Researcher: The target is a DUF4440 domain-containing protein from Paracoccaceae: MHTATVTELWSEELRLWTEGVENCRDRLAPHCLMTLPGTGPLKPDEALAHGKSAAWGDVRISRKNTSEHHGAVVLAYRARARQDGTGAPYMAWCTSCWVPRKGGWQMVQHQQRPETDSAPGIAPASSRDRAADLATYSGASASAPLGVSA

The starting minibinder is: MKIIKAKIKIEKDLGILTLQVEYDGETFDVLQIIDKKEGKILATYILGSKGPYISEDGKLKKGFELTKEELEEIIEKSLEEYKEIVKEEEEEQ

This is the structural model for those sequences.
Amino acid sequence: MHTATVTELWSEELRLWTEGVENCRDRLAPHCLMTLPGTGPLKPDEALAHGKSAAWGDVRISRKNTSEHHGAVVLAYRARARQDGTGAPYMAWCTSCWVPRKGGWQMVQHQQRPETDSAPGIAPASSRDRAADLATYSGASASAPLGVSA
Amino acid sequence: MKIIKAKIKIEKDLGILTLQVEYDGETFDVLQIIDKKEGKILATYILGSKGPYISEDGKLKKGFELTKEELEEIIEKSLEEYKEIVKEEEEEQ
């Protein structure tokens, strides 16, 4: 694996977090399998329909591991993400699988496993509550007070 | 151990198997990269709340925060599910 390619893919991975699923759709294969907090695998359009389009303002990727398998590249890492300015960070262990395409790379697999807790015991018990939690991501703000009233 | 969901995508000669499994009250997300022609597991990535387990070519690369026994059981069950999915696809031909 060429070092410049590895650097490019880690940059694309970060952009998924900072730009969100909706703004990265052309870099996601149509049938990319995305496992996000509180769900099993969804395609990108399904993830968007469940409100899984969060873009994060403060993202740090650590514990990086890069592997190549027959031209496909798997990135494994820890993400620490915050919405703008405040709140407890969302922490997750992740993988993504990127494959070469004419004109660049596309993601064909992504998964996030939240570190939190585990066992908050108060995790949403109903399927409706789990879907709502998926829509907002742990740590995401539900309001936008500054952008509207400033 | 219980398989919650399993999906596979074929990318050229690779099977990209995504699983969610439940083990001892915890949910794990599993990615396996499979050589489709040979049916061989090239890599396994298991994510739990405590970190990843990563093996490549049958060798442990990283093992964070899961016990060895937990990881081995998850890997074995994931391999069993892969074999069932491939077998079902072949029988549908």

Modeller: Every structure and binding outcome here is computed; none is measured.

Researcher: The first mutant edits the binder with Glu11→Val, Tyr45→Ala and Ser49→Glu. Has binding improved over the parent, our best design so far?

Modeller: No, predicted binding declines sharply. Binder Tyr45 hydrogen-bonds to target Ser67 and His69 and covers Val74 and Thr95, whereas alanine only grazes Thr95. Val11 forfeits the salt bridge to target Arg101, Glu49 loses contact with target Glu115, and the binder repositions. Losing the tyrosine looks costly, but any of these edits could contribute.

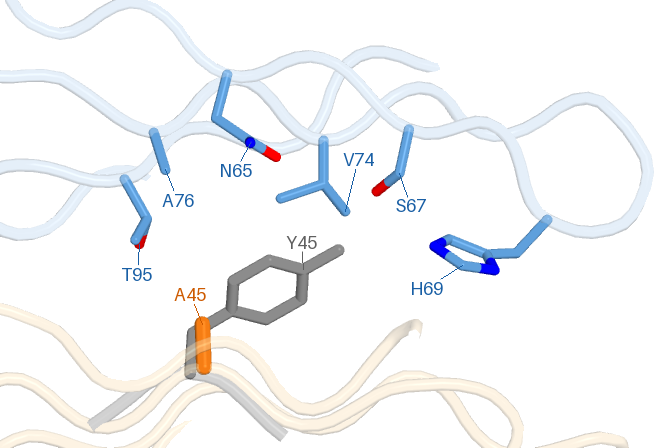
Tyr45→Ala near target Ser67, His69, Val74 and Thr95, with the old side chain gray, the new one orange and target residues blue. The close-ups each come from a single predicted structure, whose polar contacts are dashed; the description keeps to bonds found in a majority of the models.

Researcher: Consider Leu14→Ala, Ile33→Phe and Leu42→Phe. Do they raise, lower or preserve binding?

Modeller: They lower it greatly in the prediction. Ala14 lets go of target His70, as does the binder's Asp35. Both phenylalanines keep their old partners, with Phe33 also reaching target Cys97 and Phe42 reaching His69. The rings may be too bulky, or the weakened hold on His70 may matter more.

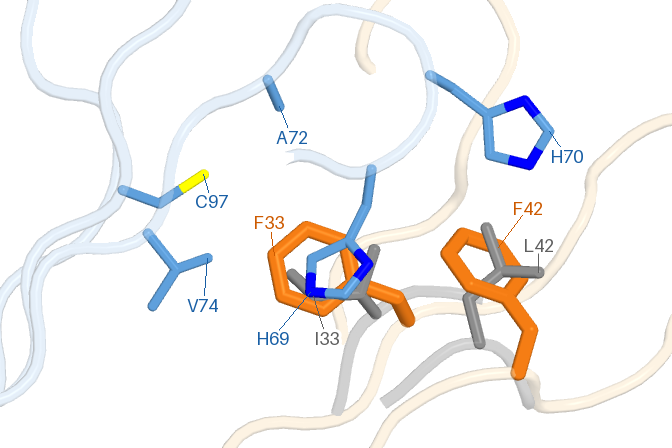
Ile33→Phe and Leu42→Phe near target His69, His70, Val74 and Cys97.

Researcher: Does the mutant with Val30→Ala, Leu31→Glu and Lys62→Leu enhance binding?

Modeller: No, predicted binding is far weaker, and the binder cannot be placed reliably. In the parent, Val30 and Lys62 only skim the target, while Leu31 rests against target Val74 and Gln109. Burying a carboxylate beside valine is a plausible cause, though there are no dependable new contacts to judge by.

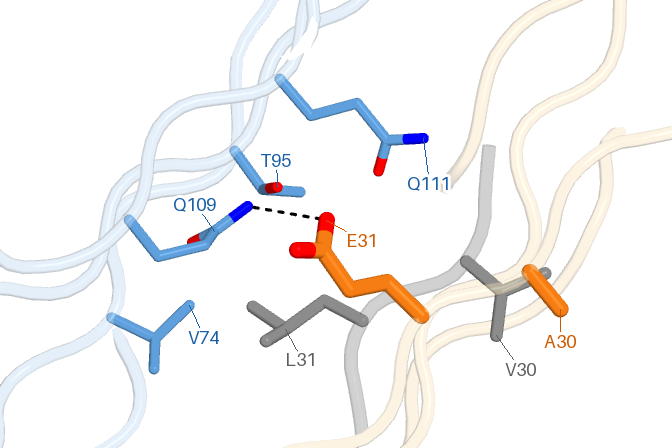
Leu31→Glu and Val30→Ala near target Val74, Thr95, Gln109 and Gln111.

Researcher: Is binding better with Lys7→Tyr and Leu31→Ala?

Modeller: No, it is predicted to be much worse. Tyr7 meets the same target residues as the lysine, Leu33 and Pro41. Ala31 gives up target Val74 and Gln109, making just a backbone hydrogen bond to Gln111 as the binder moves. I suspect the missing leucine, although the edits aren't separated.

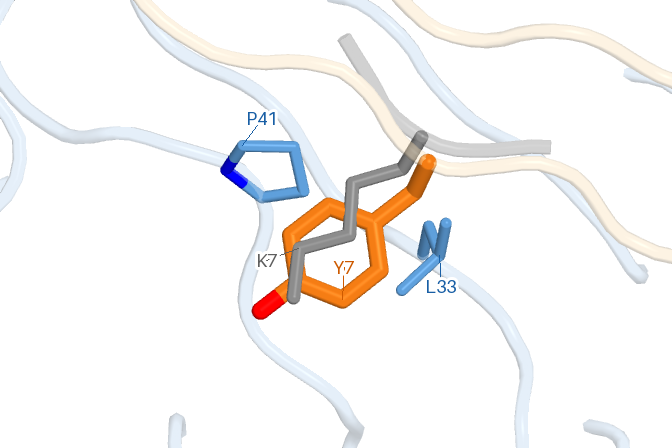
Lys7→Tyr beside target Leu33 and Pro41.

Researcher: What does Pro52→Tyr alone do to binding?

Modeller: It raises predicted binding. Proline, on the binder's fifth strand, touches only target Trp93. Tyrosine keeps that contact, extends over Asn65, Ala76 and Tyr77, and hydrogen-bonds to the backbone of Arg63. The extra coverage may help, as may replacing proline, which lacks the backbone NH used in strand pairing. This mutant becomes the parent.

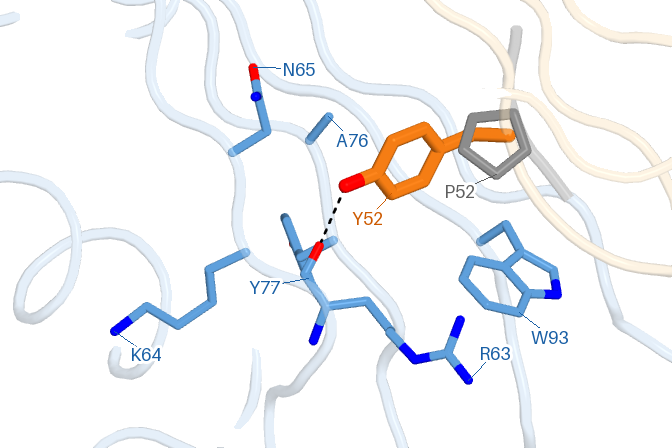
Pro52→Tyr among target Arg63, Asn65, Ala76, Tyr77 and Trp93.

Researcher: Does Ile16→Val enhance binding?

Modeller: No, predicted binding is essentially unaltered. Both side chains lie against target Gln109 from the binder's second strand, so isoleucine's extra carbon seems to add little. The parent keeps Ile16.

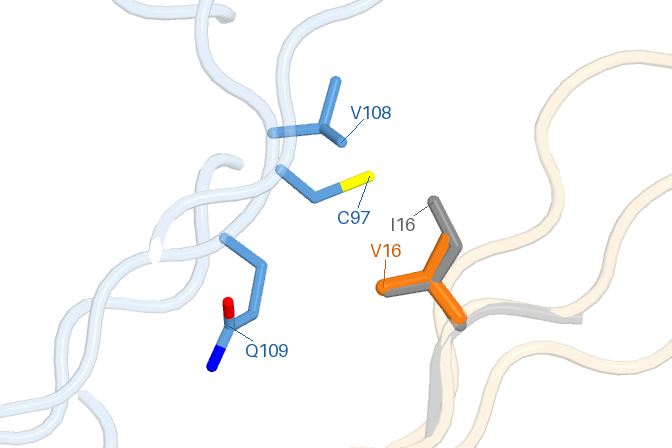
Ile16→Val near target Cys97, Val108 and Gln109.

Researcher: Has binding improved with Ala43→Leu?

Modeller: No, the prediction shows a decline. Alanine, on the fourth strand, just brushes target His69, while leucine contacts Ser67, His69 and Val74. However, binder Ile33 loses target His69 and binder Asp35 loses His70. Leucine may gain its contacts at the expense of its neighbours.

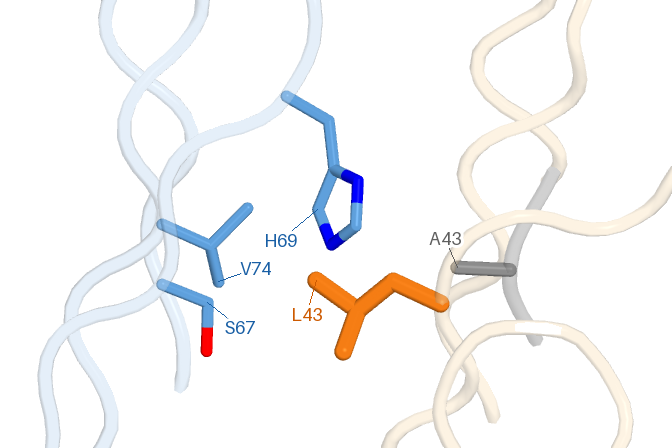
Ala43→Leu beside target Ser67, His69 and Val74.

Researcher: Consider Gly48→Ile. Does binding rise, fall or hold?

Modeller: It falls steeply in the model. Glycine, on the same strand, sits at the fringe of target Trp93 and Arg113. Isoleucine finds no lasting partner, the binder settles differently, and its Thr27 loses target Arg113. The site may need glycine's small size or its backbone freedom.

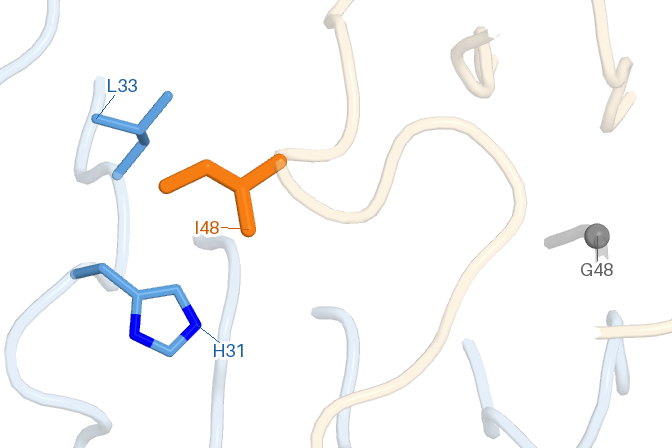
Gly48→Ile, with the old binder overlaid on the new pose and target His31 and Leu33 drawn.

Researcher: Does Leu31→Tyr enhance binding?

Modeller: No, it reduces predicted binding. Tyrosine retains target Val74 and Gln109 and adds Cys97, but binder Asp29 loses target Gln111. Taken with the glutamate and alanine mutants, this suggests that the third-strand site suits a medium-sized, nonpolar side chain.

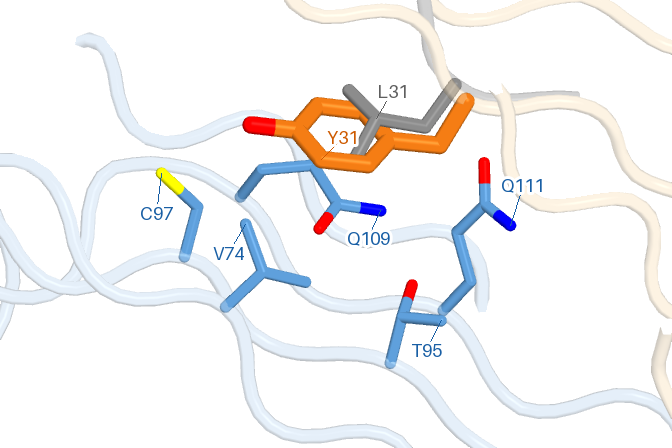
Leu31→Tyr near target Val74, Cys97, Gln109 and Gln111.

Researcher: Compared with the parent, is binding better with Lys9→Tyr, Asp13→Asn and Glu89→Ile?

Modeller: Yes, predicted binding improves. Lys9, on the first strand, touches target Val108 but puts a positive charge near Arg101. With the binder slightly differently seated, Tyr9 hydrogen-bonds to that arginine and contacts target Ala29, His31, Leu33, Val108, Tyr137 and Ser138. Binder positions 13 and 89 stay off the interface. Trading repulsion for a hydrogen bond is the likeliest explanation, though it isn't isolated. All three edits enter the parent.

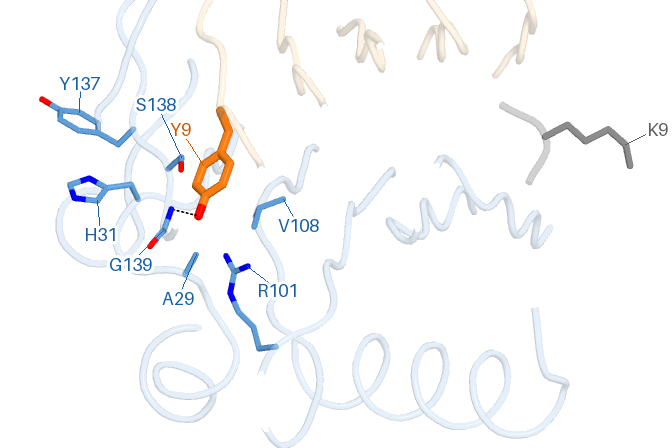
Lys9→Tyr near target Ala29, His31, Arg101 and Val108, with the old binder overlaid on the new pose.

Researcher: Take Thr18→Ser with Tyr52→Ile. Do they raise, lower or preserve binding?

Modeller: They raise it, according to the prediction. Ser18 keeps threonine's contact with target Pro41, adds Leu33 and hydrogen-bonds to Gln109. Ile52 retains only target Trp93, dropping Ala76, Tyr77 and the bond to Arg63. Serine may outweigh that loss, or position 52 may mainly need a strand-friendly residue in place of proline, which would fit both tyrosine and isoleucine. Both edits carry forward.

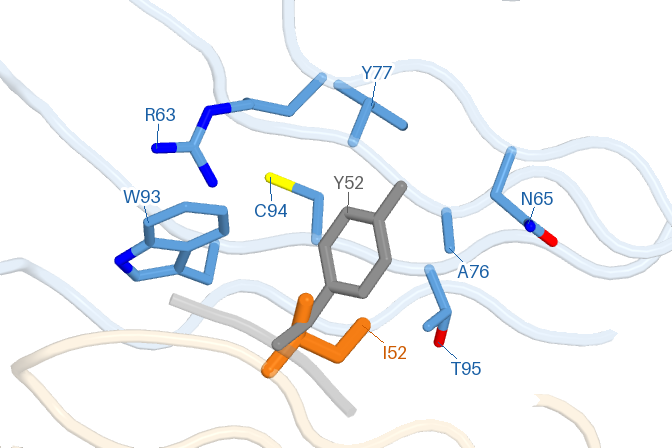
Tyr52→Ile near target Arg63, Ala76, Tyr77 and Trp93.

Researcher: Does the mutant with Ile16→Met, Leu47→Lys and Ser49→Asp enhance binding?

Modeller: No, computed binding is reduced. Met16 leaves target Gln109 for Cys97 and Val108, and binder Ser18 loses its bond to Gln109. Lys47 keeps leucine's contacts with target Trp93, Cys94, Gln111 and Arg113, adding hydrogen bonds to Thr95 and Gln111. Asp49 adds one to target Thr116. These bonds may not repay placing lysine near Arg113 and aspartate near Glu115, both like-charge pairings, but no edit can be singled out.

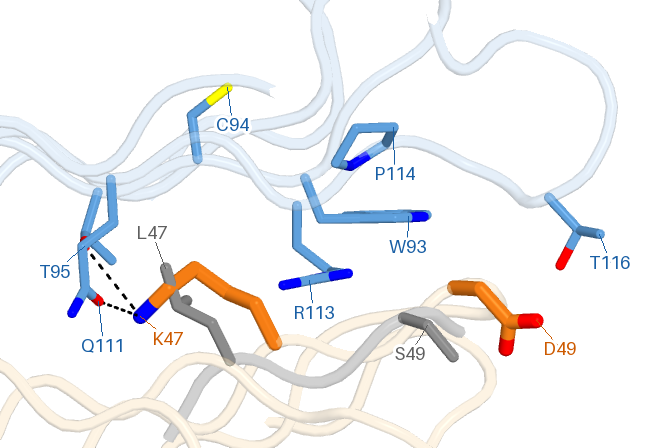
Leu47→Lys and Ser49→Asp near target Trp93, Thr95, Gln111, Arg113 and Thr116.

Researcher: Has binding improved with Leu14→Met, Asp29→Glu and Ala43→Glu?

Modeller: No, predicted binding is on a par. Met14 keeps target His70 and adds Ala72. Glu29 touches target Thr35 and Arg113 without aspartate's salt bridge, but binder Glu26 now pairs with that arginine, perhaps compensating. Glu43 rests against target His69 and, unlike leucine there, costs binder Ile33 no contact. The parent stands.

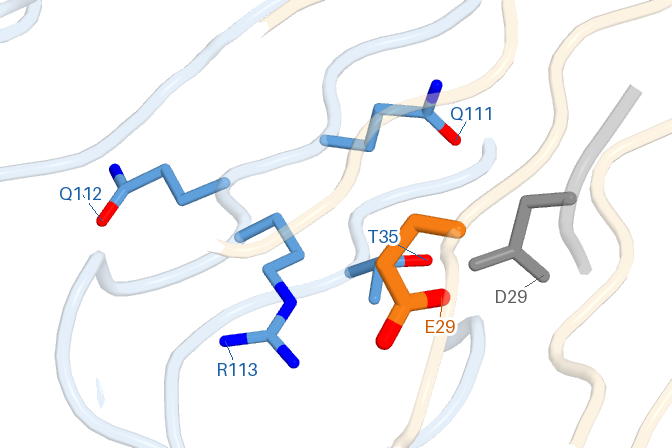
Asp29→Glu near target Thr35, Gln111 and Arg113.

Researcher: How do Asp29→Lys and Ile54→Asp affect binding?

Modeller: They roughly preserve it in the model, despite the charge reversal. Lys29 lies along target Thr35 and Arg113 and hydrogen-bonds to the backbone of Gln112, while binder Glu26 again takes over the salt bridge. Asp54 largely gives up isoleucine's contact with target Asn65. Both sites seem tolerant, and neither edit is kept.

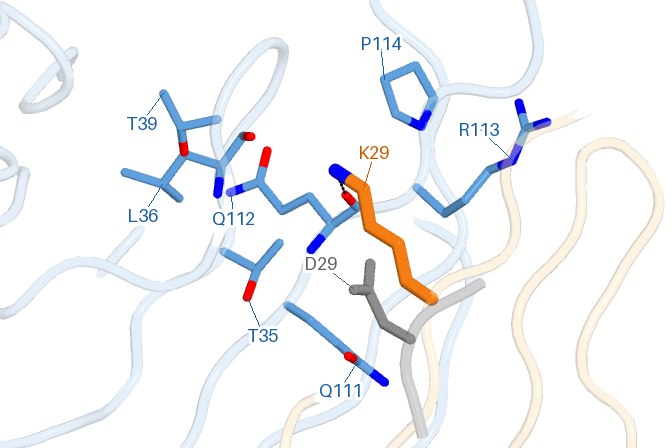
Asp29→Lys near target Thr35, Gln112 and Arg113.

Researcher: Do Ile33→Val and Glu56→Asn enhance binding?

Modeller: No, predicted binding barely changes, although the binder moves. Val33 keeps target His69 but falls short of Val74. Asn56 lacks glutamate's hydrogen bond to target Ser67, and binder Tyr45 loses its own bond to that serine. Those bonds appear dispensable. The parent stays.

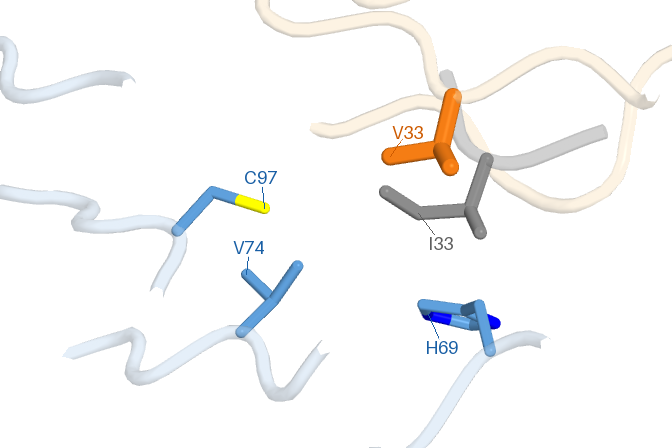
Ile33→Val near target His69, Val74 and Cys97.

Researcher: Is binding improved by Tyr9→Lys, Thr27→Ile and Phe64→Lys?

Modeller: No, it is predicted to decline. Lys9 keeps target His31 and Val108 but loses Ala29 and Leu33, and a like charge replaces the hydrogen bond to Arg101 as the binder shifts. Ile27 touches target Arg113 just as threonine does, and binder position 64 remains off the interface. This mirrors the earlier gain and supports tyrosine at position 9, though other edits accompany it both times.

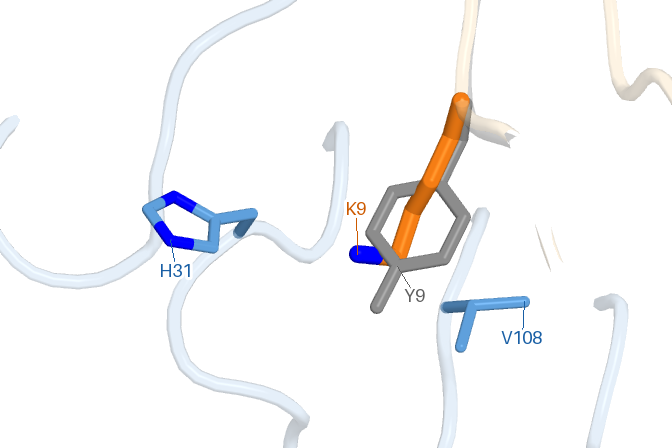
Tyr9→Lys near target His31 and Val108, with the old binder overlaid on the new pose.

Researcher: Which design is best overall?

Modeller: The one carrying Lys9→Tyr, Asp13→Asn, Thr18→Ser, Pro52→Ile and Glu89→Ile. It is predicted to bind far better than the starting design, with a confidently modelled interface. Its sequence is: MKIIKAKIYIEKNLGILSLQVEYDGETFDVLQIIDKKEGKILATYILGSKGIYISEDGKLKKGFELTKEELEEIIEKSLEEYKEIVKEIEEEQ

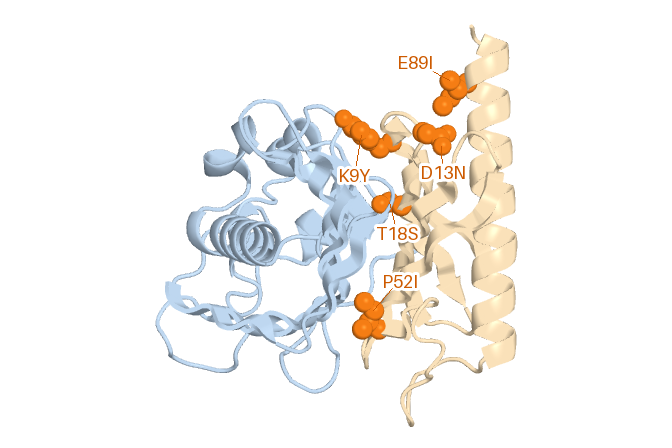
The whole final complex, with the target pale blue, the binder pale orange and side chains that differ from the start as orange spheres.

Researcher: What does this target want from a binder?

Modeller: The predictions favor a sheet with a closely fitted, mostly nonpolar centre. That means binder Leu31 against target Val74 and Gln109, Tyr45 across His69, Val74 and Thr95, and Leu47 beside Trp93, with glycine at 48. Around it, they favor tyrosine at binder position 9 facing target Arg101, which also pairs with binder Glu11, and a strand-friendly residue at 52 against target Trp93. Serine at 18, bonding to target Gln109, belongs to the best combination. Binder positions 16 and 33 accept isoleucine or valine, while 29, 54 and 56 appear forgiving.

On their own, tyrosine at binder position 31, leucine at 43 and isoleucine at 48 each weaken predicted binding. Less certainly, the predictions argue against alanine at 31 or 45, charge at 31 or 47, lysine at 9, and paired phenylalanines at 33 and 42. Several unfavorable mutants gain contacts, so a side chain's fit with its neighbours seems to count for more than how much of the target it touches.